A binder for this acyl carrier protein, from an unclassified Acidobacteriota bacterium, faces a mixed chemical problem. The site is a largely helical surface where exposed hydrophobic side chains lie among acidic ones, so covering the greasy parts means approaching charges that prefer to stay in water.

The target sequence is: MNADEIRTAIRKSVNRITGVAADDIRDTSSYRDDLGLDSLSMLELTVDIEYAFKIKVPEERLATIKTVNDTIQLVQEFLPAQA

The starting design, a 94-residue helical minibinder, is: SNGDFQRRVERVLDEQIDLIEEVFRRGGSREEVEQELERIERALERFKEFGADRRILESFLERFRRVARRYRLDGEVREVVAEIQERFERIVRQ

Predicted complex (target, then binder):
């Protein structure tokens, strides 16, 4: 799974949750500071991502996510290796 | 784990009860109340879809009803709260 596919899924989820246009959501965007997600919205996002990619991420790792780029890297870490 | 998910749902819903209570206490507008409750509604649908425990969702409803009764809400706010509370109940009942 390449970063573009993961980015697209994140943008779709954030757009659904916040209404922010997908094109305005950048890898450097902070969920809290730039996009206005609170604890409720962050849980929604993590649920969407775990479902979309069929992964389970430990809570302590989810707590470290601050930006879109953080999320891309975390998803890549938990996806099965690609041959 | 599933237990981690259930605890996270319970924690964020408790947080939402506190936040909406503060909005009621300070006399938040109909628009503000509607926006906050619709955010909660969207999240409830998603949590239910992904297996949130019915007891946790029912506990949220009970606490929400209690908070909504505690404050003297003006007519517009009261109408929005009643409408959206009914939508919460439908989500949890399913």
């Amino acid at each position: 799974m390449n970063a573009d596919e993961i980015r697209t899924a994140i943008r779709k989820s954030v757009n659904r949750i916040t209404g922010v246009a997908a094109d305005d959501i950048r890898d450097t965007s902070s969920y809290r500071d730039d996009l206005g997600l609170d604890s409720l919205s962050m849980l929604e996002l993590t649920v969407d991502i775990e479902y979309a990619f069929k992964i389970k991420v430990p809570e302590e790792r989810l707590a470290t996510i601050k930006t879109v780029n953080d999320t891309i890297q975390l998803v890549q870490e938990f996806l099965p290796a690609q041959a | 784990s599933n237990g981690d998910f259930q605890r996270r749902v319970e924690r964020v819903l408790d947080e939402q009860i506190d936040l909406i209570e503060e909005v009621f206490r300070r006399g938040g507008s109909r628009e503000e109340v509607e926006q906050e409750l619709e955010r909660i509604e969207r999240a409830l649908e998603r949590f239910k879809e992904f297996g949130a425990d019915r007891r946790i969702l029912e506990s949220f409803l009970e606490r929400f009803r209690r908070v909504a009764r505690r404050y003297r809400l003006d007519g517009e706010v009261r109408e929005v709260v009643a409408e959206i509370q009914e939508r919460f109940e439908r989500i949890v009942r399913q």

Its first two helices cover target L40, L43, V47 and Y51, with arginines reaching toward the surrounding acids. All structures and effects on binding here are computational judgements of a predicted interface, not measurements. Each trial is compared with the parent sequence, meaning the best design so far, and every substitution is in the binder.

Is Q16M+L19I+R93F favourable for binding? Binder Q16 rests against target L40, while L19 and R93 make no lasting contact. The prediction is favourable, and this becomes the parent sequence. In a shifted pose, M16 touches target L40 and E44, I19 joins it at L40, and binder D4 gains a salt bridge to target K56. F93 stays off the interface. More hydrophobic cover for L40 is a plausible reason, though the three substitutions cannot be separated.

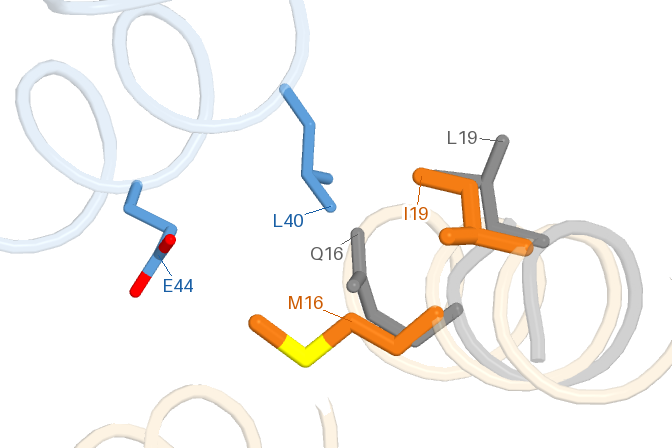
Q16M and L19I near target L40 and E44, with the old binder laid onto the new pose; old side chains are gray, new ones orange and target residues blue. Each close-up shows one of several predicted models, with close polar atoms joined by dashes; some don't hold up in repeat predictions, and the text doesn't count them.

Does R26A+R39S damage binding? Binder R26 has no steady partner, but R39 forms a salt bridge with target D38 and touches L40. It doesn't: predicted binding improves, and both are carried forward. S39 gives up the bridge but keeps L40, while binder V12 gains target V47, and binder E15 and M16 gain target L43. A smaller residue may let the helices settle more closely, though this trial does not isolate it.

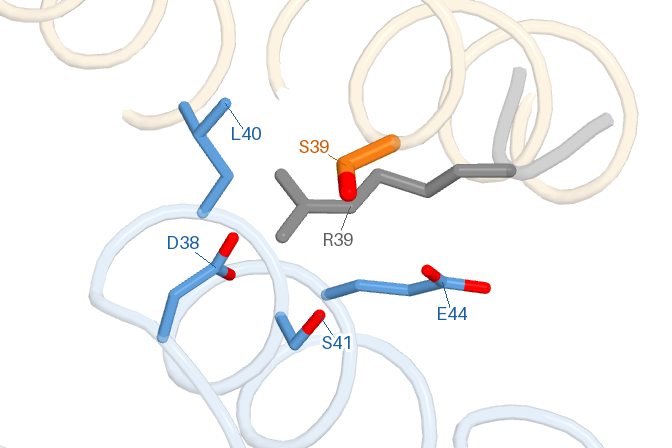
R39S beside target D38, L40, S41 and E44.

Binder E15 lies against target L43. If we introduce E15D, should we expect improvement? No, expect a steep decline. D15 has no steady contact, and the binder adopts a different pose. Aspartate keeps the charge but is one methylene shorter, which suggests that reach matters here.

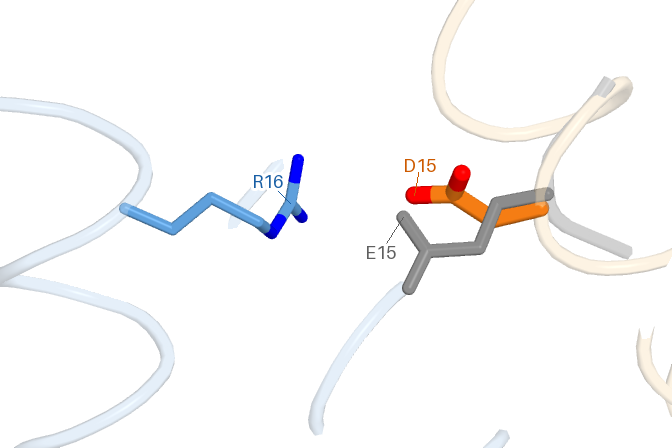
E15D with target R16, the old binder laid onto the new pose.

How does R42V+F50I affect the bound state? Binder R42 touches target I17, hydrogen-bonds to S41 and pairs with E44, while binder F50 covers target V47, D48 and Y51. The bound state is predicted to be strongly destabilised, with no reliable pose. Valine cannot make arginine's polar bonds, and both newcomers are β-branched, which suits helices less well. Either substitution could be responsible.

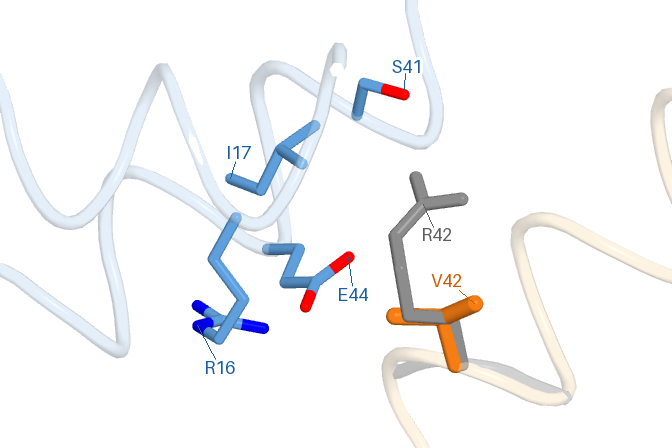
R42V near target R16, I17, S41 and E44, the variant laid onto the earlier pose.

Can V12A+E36K+F50W out-bind the parent sequence? Binder V12 contacts target L43 and V47, binder E36 touches target L40 near the like-charged D38, and F50 covers the same three residues as before. No, it is predicted to fall short. K36 gains a salt bridge to D38 and W50 keeps phenylalanine's partners, but A12 only grazes L43 and V47. Binder R8 and R46 also lose bridges to target E59 and D48, and R42 loses its bond to S41. One new charge pair apparently cannot offset these losses.

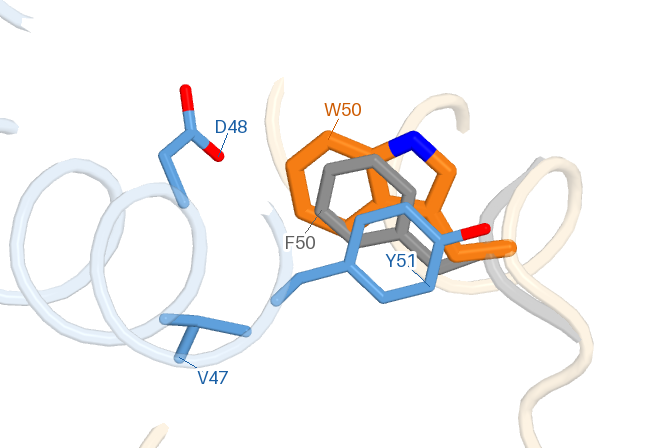
F50W against target V47, D48 and Y51.

Binder R46 pairs with target D48 but also presses against the positive target R16. Would swapping in R46E improve our hit? No, it is a major predicted setback, leaving no dependable pose. Glutamate could complement R16, but it would repel D48 and sit near target E44, so the acids probably dominate this spot.

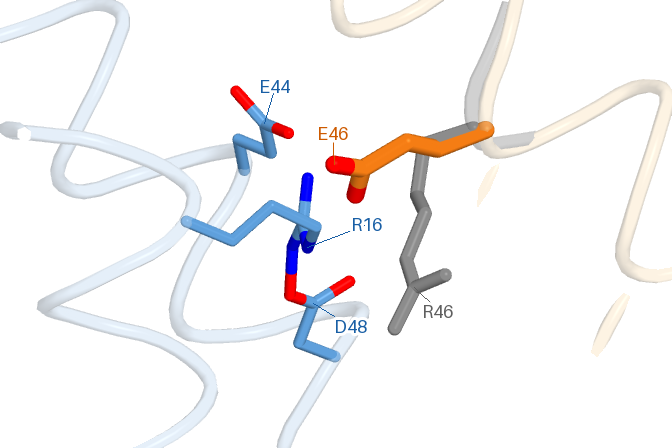
R46E among target R16, E44 and D48, the variant laid onto the earlier pose.

Binder E15 has a hydrophobic neighbour in target L43, so is E15L favourable? It is predicted to be strongly unfavourable, and no convincing complex forms. Leucine might seem a natural partner, but together with the aspartate result, this suggests that the position needs both length and a polar tip.

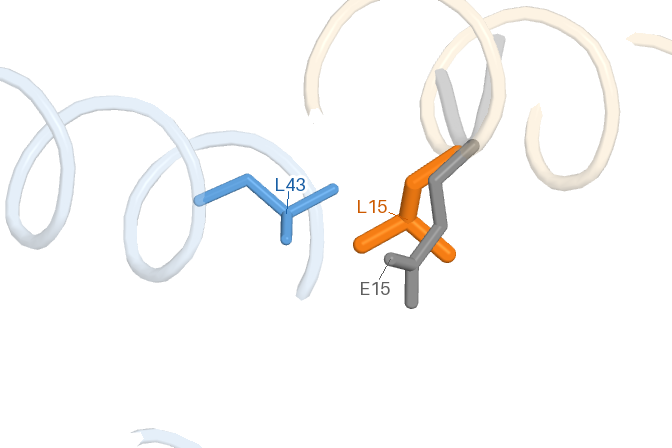
E15L beside target L43, the variant laid onto the earlier pose.

Does D4E+M16L+R46G damage binding? Binder D4 pairs with target K56, M16 covers target L40 and L43, and R46 touches target R16 and bridges to D48. It does: predicted binding suffers badly, and the pose becomes uncertain. Glycine removes the bridge and tends to weaken helices, making it a suspect, but the two conservative substitutions may contribute too.

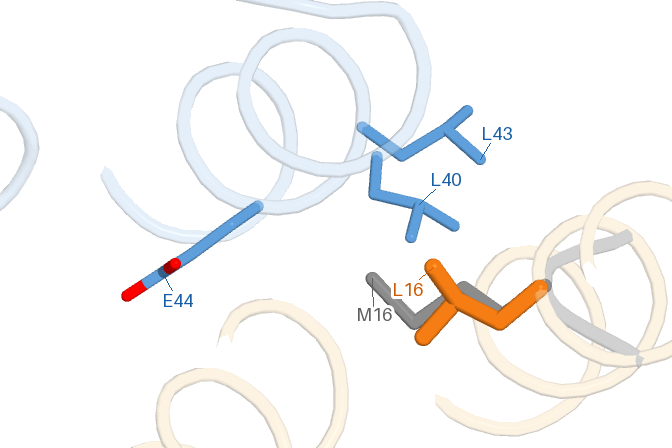
M16L near target L40, L43 and E44, the variant laid onto the earlier pose.

Binder R8 forms salt bridges with target E50 and E59 and a hydrogen bond to the backbone of V57. Should we expect R8A to improve the binder? No, a large decline is expected, with no trustworthy placement. Alanine can make none of these bonds, so the arginine probably anchors this end of the first helix.

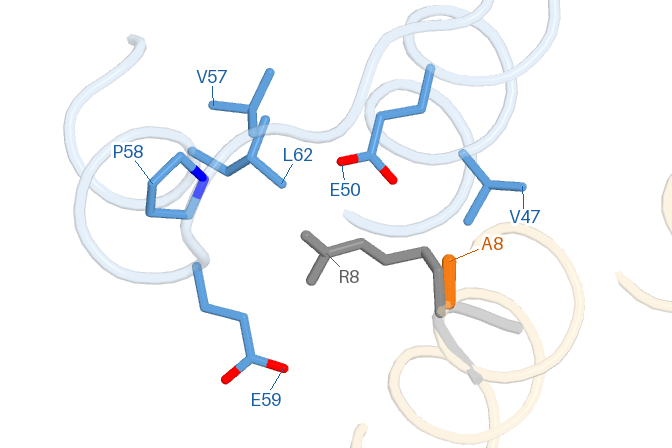
R8A near target V47, E50, V57, P58, E59 and L62, the variant laid onto the earlier pose.

What does E15Q do to the bound state, given that binder E15 leans on target L43? The modelled bound state is stabilised, giving a new parent sequence. Q15 keeps L43 and adds a hydrogen bond to target E59, although binder R8 loses its bridge to that acid. Glutamine has the reach aspartate lacks and the polar tip leucine lacks, and it can donate a hydrogen bond where glutamate would repel.

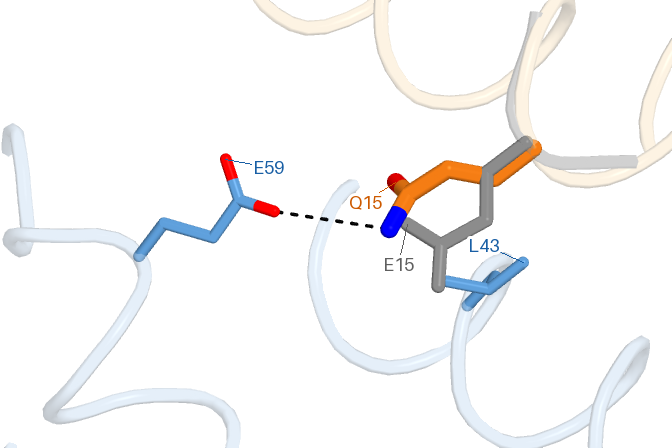
E15Q with target L43 and E59.

Can Q15T+R42Y+F50Y out-bind this parent sequence? Binder Q15 holds target L43 and E59, R42 engages target I17, S41 and E44, and F50 covers target V47, D48 and Y51. No, the prediction falls far short. In a different pose, T15 meets target V47 and Y51, Y42 merely brushes target E59, and Y50 skims target S39 and L40. All three have left their original partners, so the interface seems to have lost its register, with no single substitution identifiable as the cause.

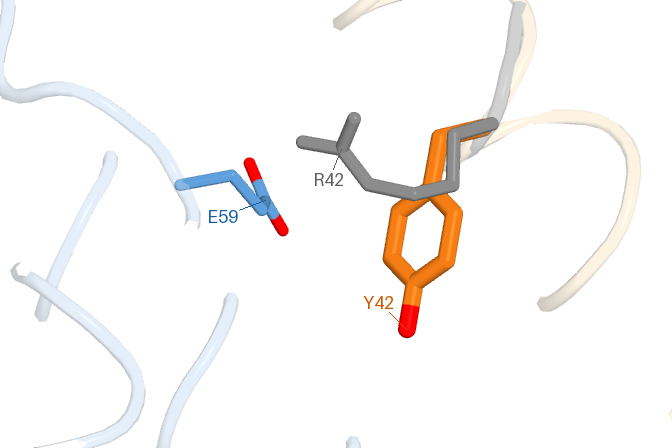
R42Y near target E59, the old binder laid onto the new pose.

Binder M16 fits against target L40, L43 and E44. Would swapping in M16F improve our hit? No, it is a severe predicted setback, without a credible pose. Both residues are hydrophobic, but a rigid ring probably cannot fit where slender, flexible methionine does.

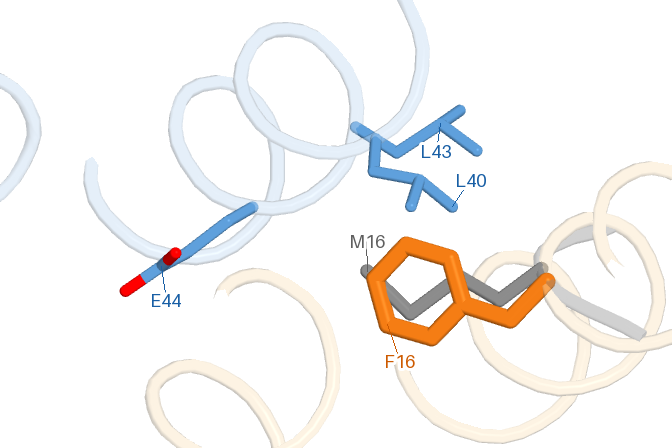
M16F against target L40, L43 and E44, the variant laid onto the earlier pose.

Is F50L favourable, when binder F50 spans target V47, D48 and Y51? It is predicted to be favourable, and it enters the parent sequence. L50 touches only Y51, and binder R42 loses some close contact with target E44, so the contacts do not explain the gain. Leucine may simply sit more comfortably in the helix, something the β-branched isoleucine tried earlier would do less well.

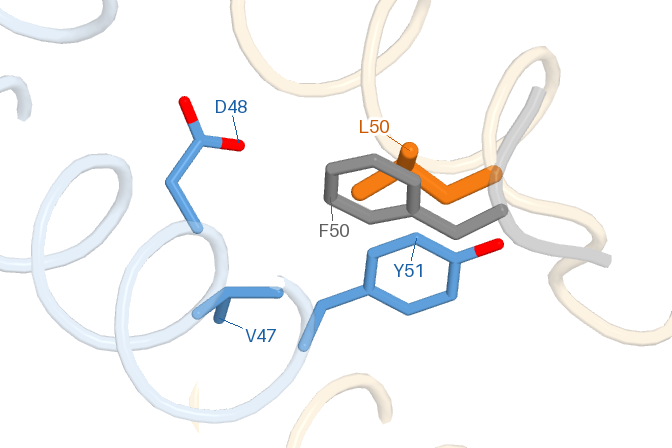
F50L beside target V47, D48 and Y51.

Does S39A+F47D damage binding? Binder S39 hydrogen-bonds to target D38 and touches L40, while binder F47 lies on target E44 and V47. It does, heavily, in the prediction, and no clear pose emerges. Alanine loses a hydrogen bond, and aspartate replaces hydrophobic cover with a negative charge beside E44. The latter looks more disruptive, but neither is tested alone.

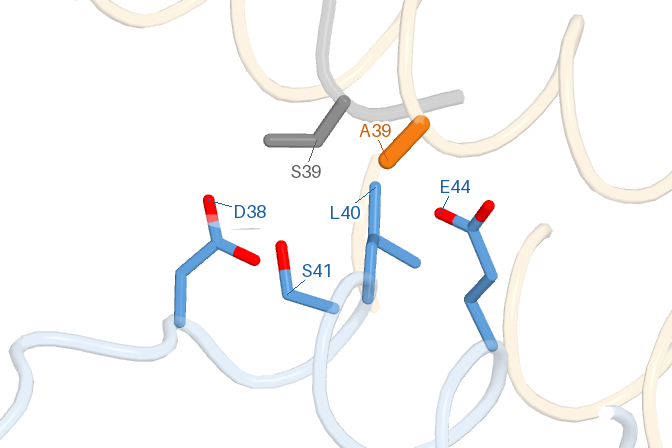
S39A near target D38, L40, S41 and E44.

Should we expect improvement from Q15D+S39R+L50F? Binder Q15 contacts target L43 and E59, binder S39 contacts target D38 and L40, and L50 touches target Y51. No, expect a sharp decline, with the binder's placement unresolved. Aspartate at 15 has already fared poorly alone, and the other two substitutions restore residues replaced in successful trials, so all three may contribute.

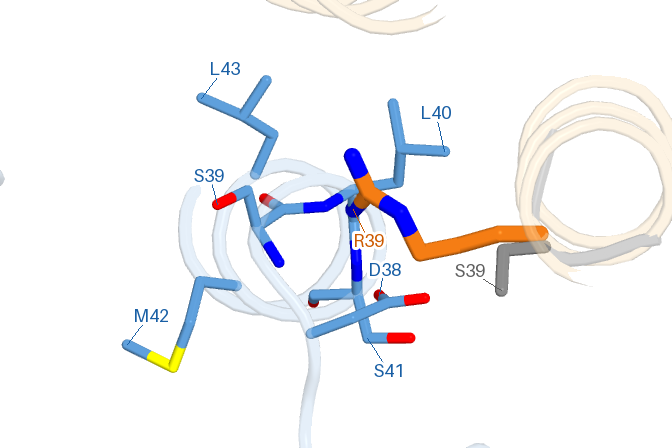
S39R near target D38, S39, L40, S41, M42 and L43, the variant laid onto the earlier pose.

How does S39R alone affect the bound state, replacing the binder serine that touches target D38 and L40? The modelled complex is greatly destabilised. R39 bridges to D38 and keeps L40, and binder R8 regains target E59, but binder F5 loses target V47 and Q15 loses its bond to E59. Arginine's bulk may disturb the fit elsewhere, which would also point to R39S as a contributor to the earlier gain.

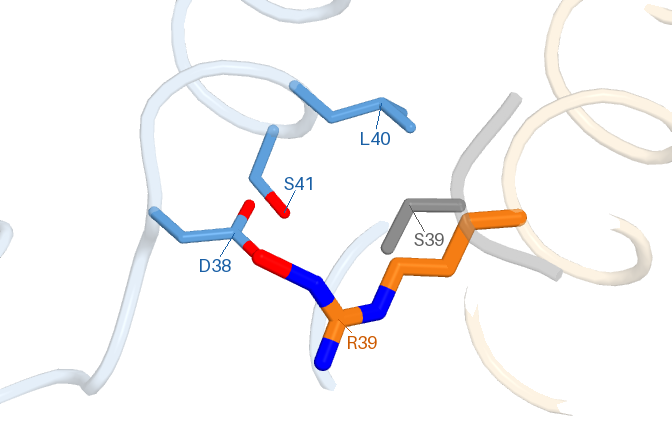
S39R with target D38, L40 and S41.

Can R8M+V9R+E36Y out-bind the parent sequence? Binder R8 bonds to target E50 and the V57 backbone, V9 just grazes target V47, and E36 touches target L40 near D38. No, it is predicted to fall well behind, with no settled pose. As with R8A, the polar anchor is removed, and an arginine one position along probably points the wrong way to replace it. The other substitutions may also do harm.

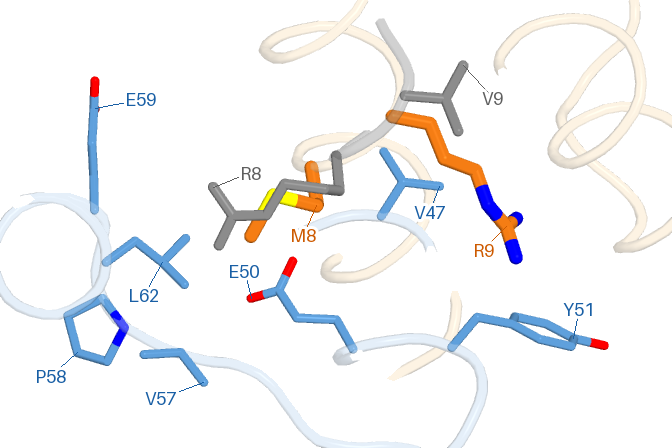
R8M and V9R near target V47, E50, Y51, V57, P58, E59 and L62.

Would swapping in F5L+Q15N+I19V improve our hit? Binder F5 covers target V47 and Y51, Q15 reaches target L43 and E59, and I19 lies against target S39 and L40. No, it is a large predicted setback, and the pose is unreliable. Each replacement is a smaller relative of the original, so lost reach is a likely explanation, though it cannot be assigned to one position.

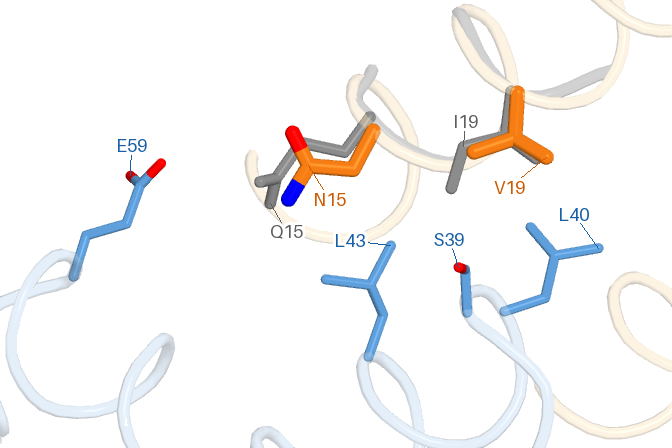
I19V and Q15N near target S39, L40, L43 and E59, the variant laid onto the earlier pose.

The best design overall carries E15Q+Q16M+L19I+R26A+R39S+F50L+R93F. It has a confidently modelled interface and is predicted to bind far better than the starting design.

Its sequence is: SNGDFQRRVERVLDQMIDIIEEVFRAGGSREEVEQELESIERALERFKELGADRRILESFLERFRRVARRYRLDGEVREVVAEIQERFERIVFQ

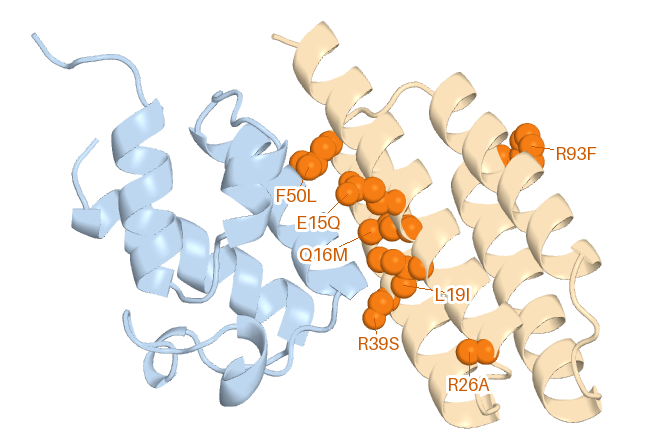
The final complex, with the target pale blue, the binder pale orange and side chains that differ from the start as orange spheres.

For this target, the predictions favour closely fitted hydrophobic cover with long polar side chains around it. Binder V12, M16 and I19 cover target L40 and L43, while binder F5, F47 and L50 cover target V47 and Y51. Position 16 prefers flexible methionine to phenylalanine, and position 50 prefers leucine to phenylalanine. At the rim, the predictions favour arginine at binder 8 and 46, facing target E50 and D48, and probably at 42, facing target E44. Binder 15 wants glutamine's length and neutral polar tip to span target L43 and E59, and binder 39 does better as a small serine beside target D38.

The things to avoid are removing or reversing those arginine anchors, shortening position 15 or making it purely hydrophobic, and adding bulk at 16 or 39. An extra salt bridge does not ensure better predicted binding when contacts elsewhere are lost along the way.